The first sequence is the target, 4a-hydroxytetrahydrobiopterin dehydratase from Thiotrichaceae, an enzyme that helps recycle the pterin cofactor; the sequence may be one domain of it.

Target: MADSSDLTDWRIDNKPPVMTKRYEFESYDKTRLFVNALADLSENTGYFPNLTFSQTQATVTIFTDEPKLGDKEFDFALDTDKIGSQYSKISVSNYD

The second is the starting design, a 71-residue minibinder.

Starting design: SNIRILRVELNGGKITVELAYDPDTGDHFATFPLPAMAPDNKLDVDIDEDGTFTIRSGDEVVIVPAEALRQ

The site on the target combined a helical face (Y28, R32, V35, L38, A39, E43) with a strand (N50, L51, T52, F53) and the loops beside it (F48, P49, S54, Q55). It therefore offered greasy and aromatic surface, with charged groups around it.

The starting binder met this site with two strands and a loop. In strand 3, the backbones of A30 and F32 hydrogen-bonded to the backbones of the target's F53 and L51, while F29, T31 and F32 lay against the same stretch. In the loop that followed, L34 sat among the target's L38, A39, P49 and L51. In strand 4, D44 formed a salt bridge with the target's R32, D46 hydrogen-bonded to Y28, and I47 covered F53, S54 and Q55.

Structures and outcomes alike are computed, not measured: a model built each interface, and the effect on binding was estimated by scoring it. Whether any of these designs binds in reality is unknown. Each step below was made on the parent, meaning the best design so far.

## Step 1: D48N

This substitution in strand 4 was predicted to weaken binding greatly, so the starting design remained the parent. D48 had used its backbone to hydrogen-bond to the target's Q55. With N48 the model reached no confident pose, leaving no contacts to compare. Asparagine is close to aspartate in size but has no charge, so the lost charge may matter, though the backbone contact does not show why.

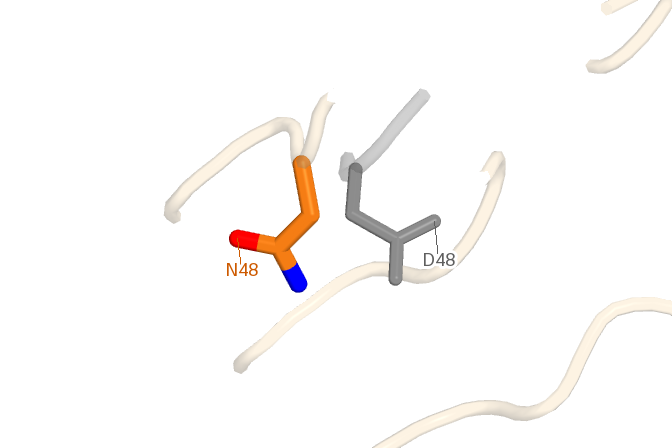
D48N, with the old side chain in gray and the new one in orange, laid onto the earlier design's pose; no target residue, which would be blue, is close enough to be drawn. Each close-up shows one of several predicted models, with close polar atoms joined by dashes; the text goes by what most predictions agree on, which may be fewer bonds.

## Step 2: A30Y

Putting tyrosine at position 30, in the middle of strand 3, was expected to cost a great deal of binding, and the parent stood. A30 had paired backbone to backbone with the target's F53 and touched its side chain. Y30 gave no interface the model could trust. The likely problem was size: a large ring replaced a very small side chain where the two strands run close together.

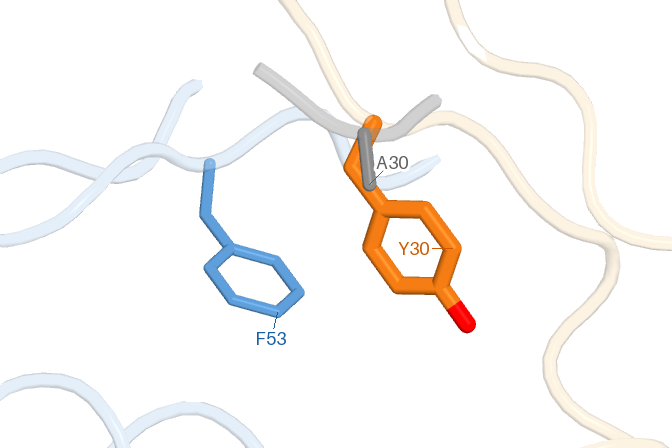
A30Y beside the target's F53.

## Step 3: H28Q+A38S

Together, these two substitutions were predicted to strengthen binding, and the pair became the new parent. H28, in strand 3, had made only faint contact with the target's F53, S54 and Q55, and Q28 did little more with F53 and S54. In the loop, A38 had no lasting contact, while S38 came lightly against E43. Contacts this slight do not explain the gain, and nothing here separates one substitution from the other.

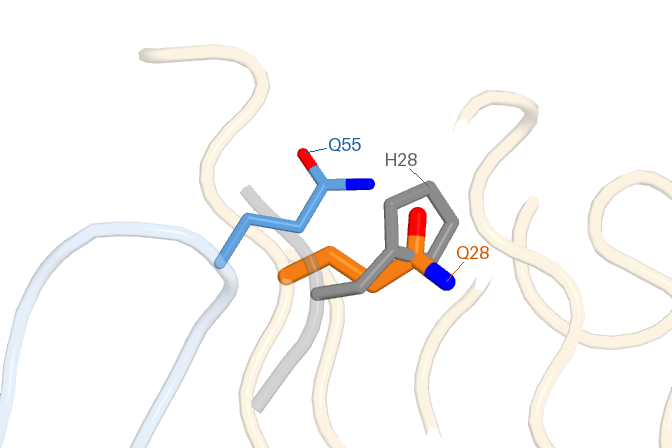
H28Q near the target's Q55.

## Step 4: D46A+E49N

The pair was predicted to weaken binding severely and was not kept. In the parent, strand 4's D46 hydrogen-bonded to the target's Y28, lay against it, and formed a salt bridge with R32. E49, in the next loop, only grazed Q55. No reliable pose emerged for the double variant. Losing the negative charge facing R32 is a plausible cause, but the two substitutions were never tested apart.

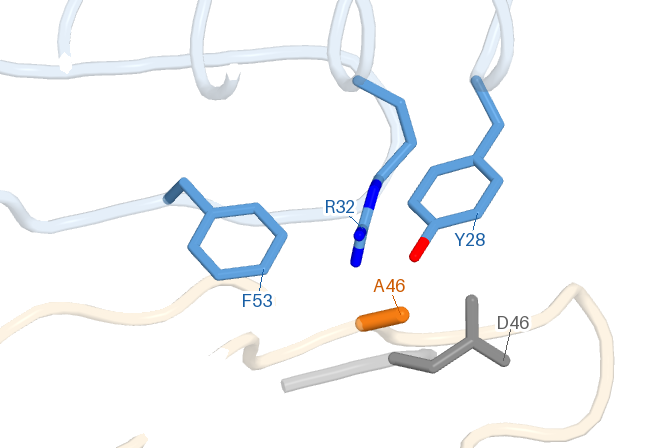
D46A laid onto the earlier design's pose, with the target's Y28, R32 and F53.

## Step 5: F32L

Leucine in place of phenylalanine in strand 3 came out far weaker in predicted binding, and F32 stayed. The listed contacts hardly moved: both residues paired with the backbone of the target's L51 and rested on L51 and F53. What changed was the side chain itself, which became smaller and lost its aromatic ring. That may be the reason, although the contacts alone would not have revealed it.

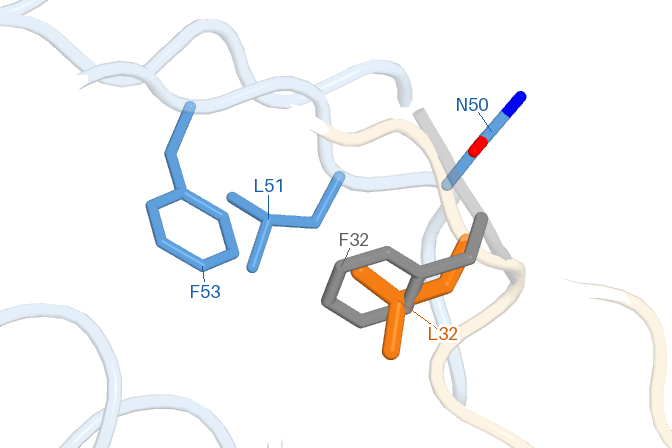
F32L against the target's N50, L51 and F53.

## Step 6: I47N

A large loss of binding was predicted for this substitution in strand 4, and the parent was unchanged. I47 had hydrogen-bonded through its backbone to the target's Y28 while its side chain covered F53, S54 and Q55. The model found no dependable pose for N47. A polar side chain probably made a poor replacement for a greasy one beside F53.

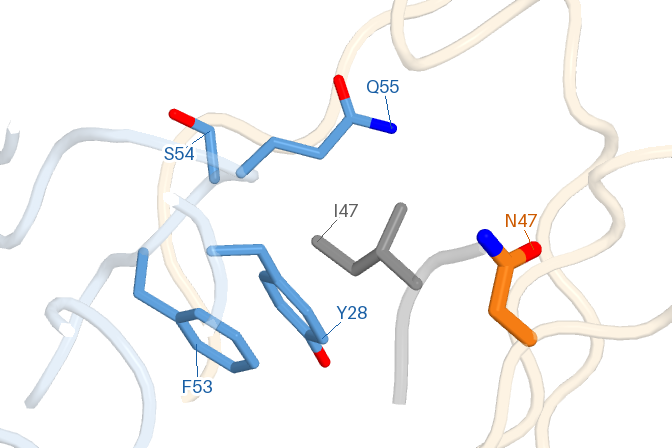
I47N laid onto the earlier design's pose, with the target's Y28, F53, S54 and Q55.

## Step 7: I47Y

Tyrosine at the same position was also predicted to weaken binding greatly, so I47 was retained. The contacts at stake were those of the previous step: the backbone hydrogen bond to the target's Y28 and the cover over F53, S54 and Q55. Again the model offered no trustworthy arrangement. Here the side chain was aromatic but much bulkier than isoleucine, so size is the likelier difficulty.

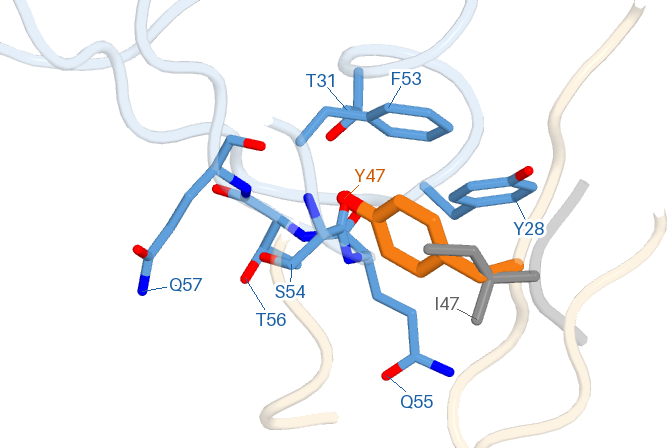
I47Y laid onto the earlier design's pose, with the target's Y28, T31, F53, S54, Q55, T56 and Q57.

## Step 8: D27E

This substitution near the start of strand 3 was predicted to improve binding, and the parent now carried E27. D27 had held no lasting contact with the target. E27 formed a salt bridge with the target's R22, hydrogen-bonded to S54 and lay against it. Both side chains are negatively charged, but glutamate is longer, and that extra reach probably let the charge meet R22.

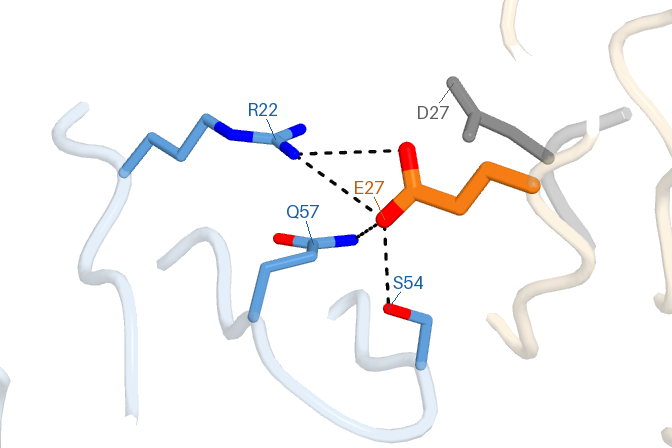
D27E with the target's R22, S54 and Q57.

## Step 9: F32L

Tried again on the newer parent, F32L was once more predicted to weaken binding greatly, and it was dropped. L32 kept its backbone pairing with the target's L51 and its contact with F53, but no longer rested on the L51 side chain. Elsewhere, the binder's M37 lost its contact with A39, and D46 lost its salt bridge with R32. The smaller, non-aromatic side chain probably filled this spot less well.

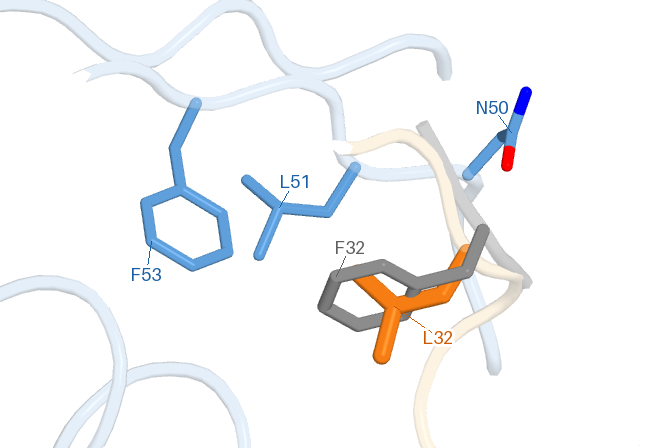
F32L on the newer parent, with the target's N50, L51 and F53.

## Step 10: P35F

Phenylalanine at position 35, in the loop after strand 3, was predicted to strengthen binding, and it was carried forward. P35 already lay against the target's F48, and F35 met the same residue. The contact was therefore not new, but a larger aromatic side chain probably offered F48 more surface.

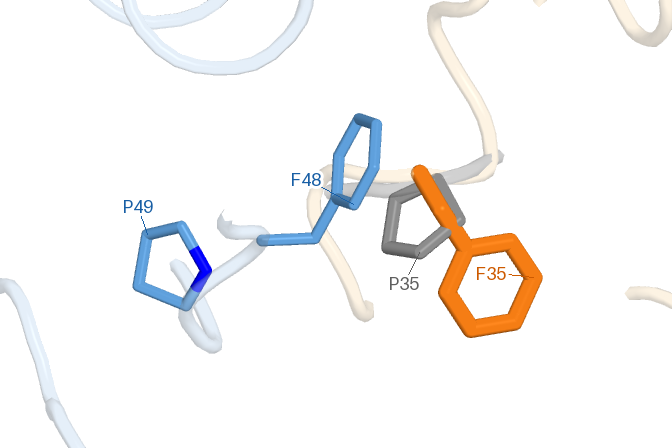
P35F facing the target's F48 and P49.

## Step 11: A30L

With leucine at position 30, binding was predicted to be weaker, though not as drastically as with tyrosine, and A30 was kept. The backbone pairing with the target's F53 survived, and L30 even gained side-chain contact with that residue. The added contact did not pay off. As with A30Y, the simplest inference is that this position has little room for a bigger side chain.

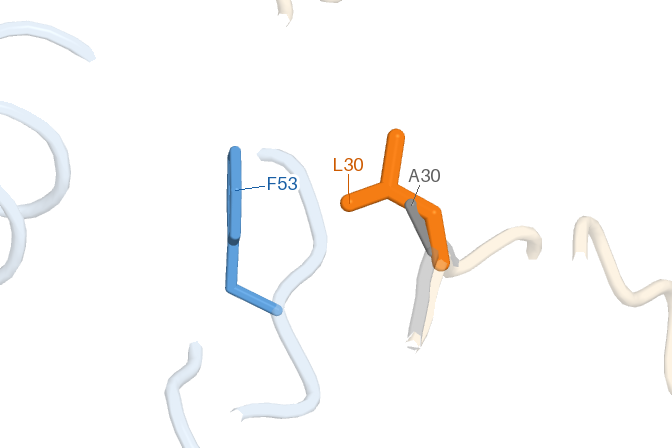
A30L beside the target's F53.

## Step 12: I47S

Serine at position 47 was predicted to weaken binding greatly, leaving the parent as it was. I47 still supplied the backbone hydrogen bond to the target's Y28 and the greasy cover over F53, S54 and Q55. No confident interface formed with S47. Serine is both smaller and more polar, so it probably could not replace that cover, much as with asparagine.

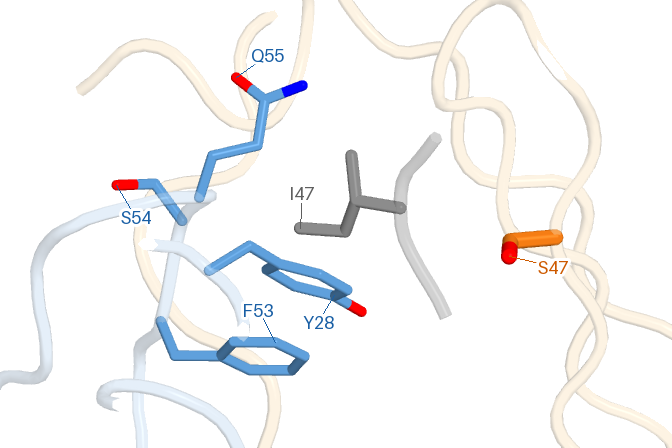
I47S laid onto the earlier design's pose, with the target's Y28, F53, S54 and Q55.

## Step 13: L34M+K42G

These two loop substitutions left predicted binding about the same, and the parent was retained. M34 kept L34's backbone pairing with the target's P49 and its contacts with L38, A39, P49 and L51, and added F48. Position 42 had no lasting contact before or after. Methionine is also greasy and similar in size to leucine, which may be why the exchange was tolerated.

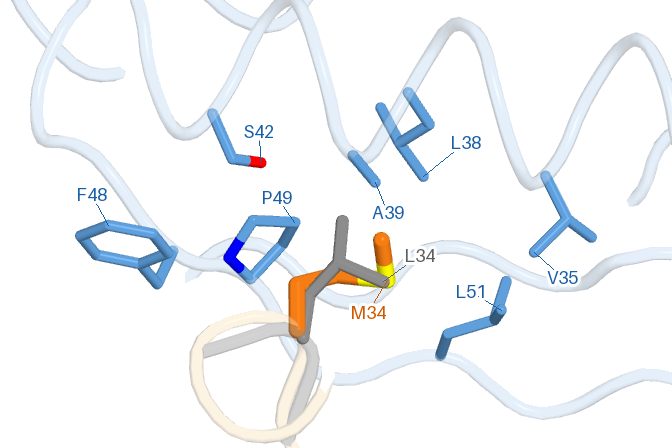
L34M among the target's V35, L38, A39, S42, F48, P49 and L51.

## Step 14: P39K

Predicted binding barely changed when lysine replaced proline in the loop, and P39 stayed in the parent. P39 had rested against the target's E43. K39 did the same and added a hydrogen bond from its backbone. Lysine's positive charge might be expected to suit E43, but no salt bridge appeared in the model, which fits the lack of gain.

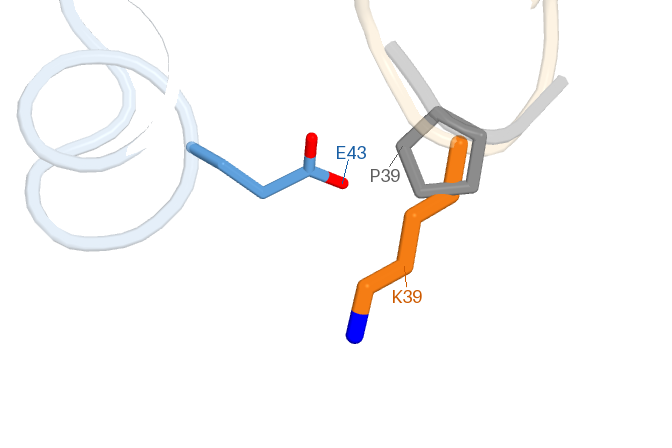
P39K next to the target's E43.

## Step 15: L34M+P39K

Combining two substitutions already seen in the loop again made no real difference to predicted binding, and neither was adopted. M34 once more reached the target's F48 while keeping L34's other contacts, and K39 once more added its backbone hydrogen bond to E43. Both residues still suited their surroundings, but the extra contacts brought no predicted benefit.

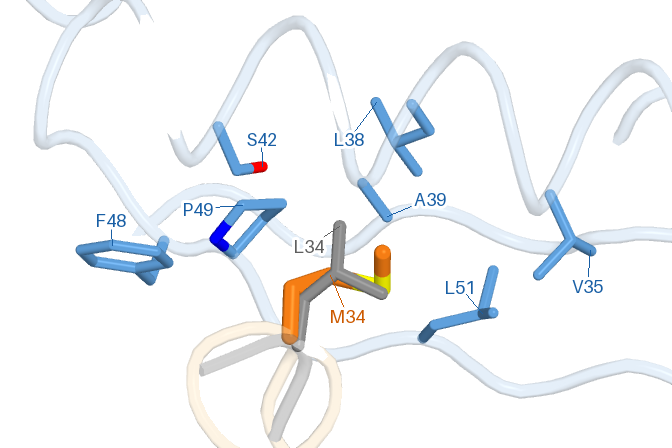
L34M, from the pair with P39K, among the target's V35, L38, A39, S42, F48, P49 and L51.

## Step 16: E9P+V62A

The effect on predicted binding was negligible, and the parent did not change. E9 in strand 1 and V62 in strand 6 had no lasting contact with the target, and neither did their replacements. The binder's P39 lost its contact with E43, apparently at little cost. Sitting away from the interface probably explains why these positions mattered so little.

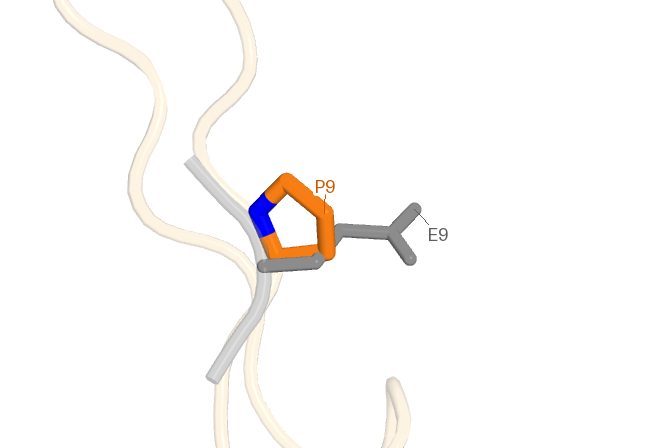
E9P, with no target residue close enough to be drawn.

## Step 17: F29D+G51A

This pair was predicted to weaken binding greatly and was set aside. F29, in strand 3, had lain across the target's T52 and S54, while G51, in strand 5, came only lightly near Q55. The model lost its confident pose. Exchanging an aromatic side chain for a charged one is the more drastic change and may be the cause, but G51A was not tested separately.

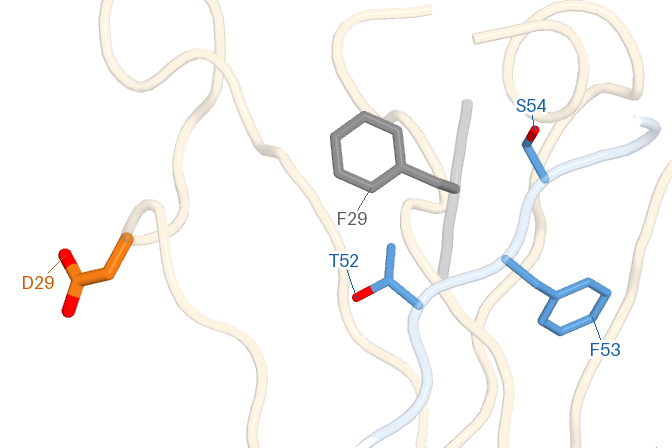
F29D laid onto the earlier design's pose, with the target's T52, F53 and S54.

## Step 18: F32L+L34M

Together these were predicted to weaken binding, so F32 and L34 both remained. L32 kept its backbone pairing with the target's L51 and its contact with F53, but lost the L51 side chain, while D46 lost its salt bridge with R32. M34 gained F48, as before. Because L34M had been neutral in two other pairs and F32L harmful alone, the loss of the ring at position 32 is the likelier cause. Why the drop was smaller than for F32L alone is unclear from the contacts.

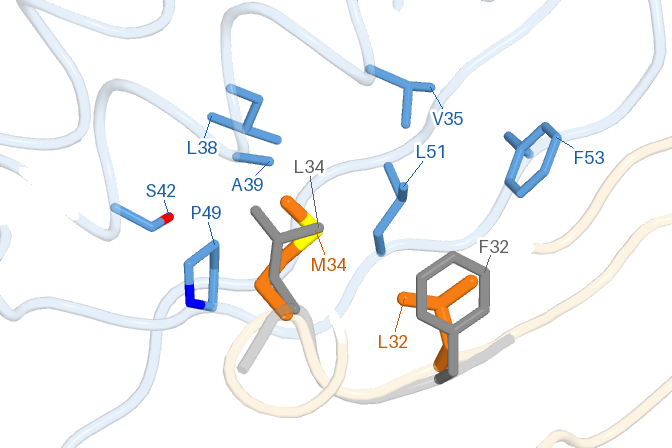
F32L and L34M with the target's V35, L38, A39, S42, P49, L51 and F53.

## Step 19: F29K+F32Q

A large loss of binding was predicted for this pair, and the parent kept both phenylalanines. F29 had covered the target's T52 and S54, and F32 had paired with L51 and rested on L51 and F53. No credible pose survived. Two aromatic side chains gave way to a charged one and a polar one, which probably suit this surface badly, though their shares cannot be separated.

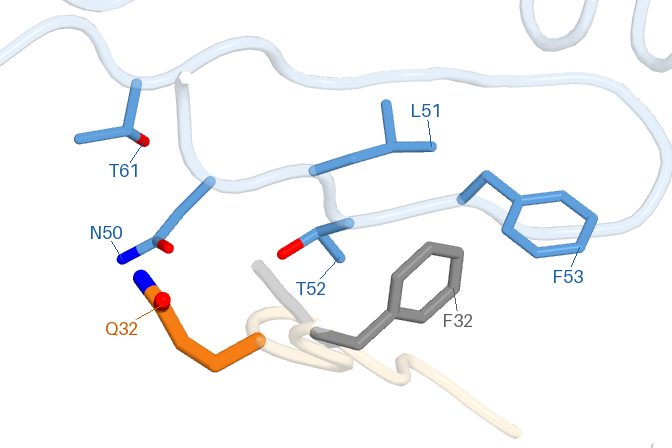
F32Q laid onto the earlier design's pose, with the target's N50, L51, T52, F53 and T61.

## The final design

The overall best design was the parent left after step 10, carrying D27E, H28Q, P35F and A38S. It was predicted to bind far more strongly than the starting design.

Final design: SNIRILRVELNGGKITVELAYDPDTGEQFATFPLFAMSPDNKLDVDIDEDGTFTIRSGDEVVIVPAEALRQ

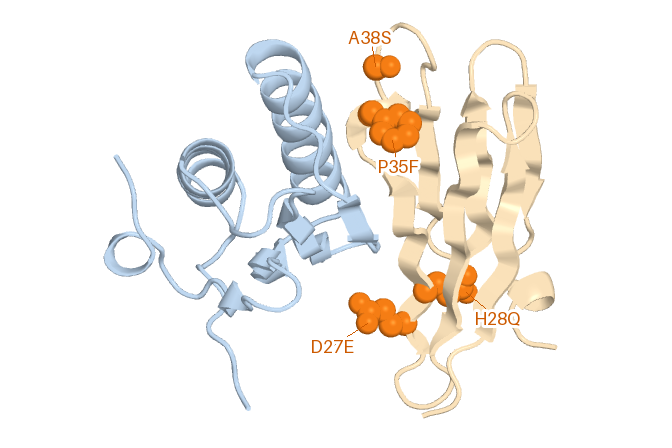
The whole final complex, with the target in pale blue, the binder in pale orange, and the side chains that differ from the start as orange spheres.

## What this target wants from a binder

The predictions favor a binder strand that pairs with the target's L51 and F53 and puts a different kind of side chain at each position. Position 32 wants an aromatic: leucine lost ground every time, even with most contacts intact. Position 30 wants to stay as small as alanine. Position 29 seems to want an aromatic too, though its charged replacements were only tried alongside other substitutions.

In strand 4, position 47 wants a greasy side chain of isoleucine's size, since asparagine, serine and tyrosine all failed in the model. D48 is best left alone, for reasons the contacts leave open. D46 is probably worth keeping for Y28 and R32, although its one test also changed E49.

At the edges, a glutamate at position 27 is favored for reaching R22, and an aromatic at position 35 for covering F48. Position 34 accepts leucine or methionine, and position 39 accepts proline or lysine, with no predicted gain from switching. H28Q+A38S helped only as a pair, so neither deserves separate credit. Above all, the predictions advise against polar or oversized side chains at the center of the interface, and against judging a substitution by its number of contacts alone.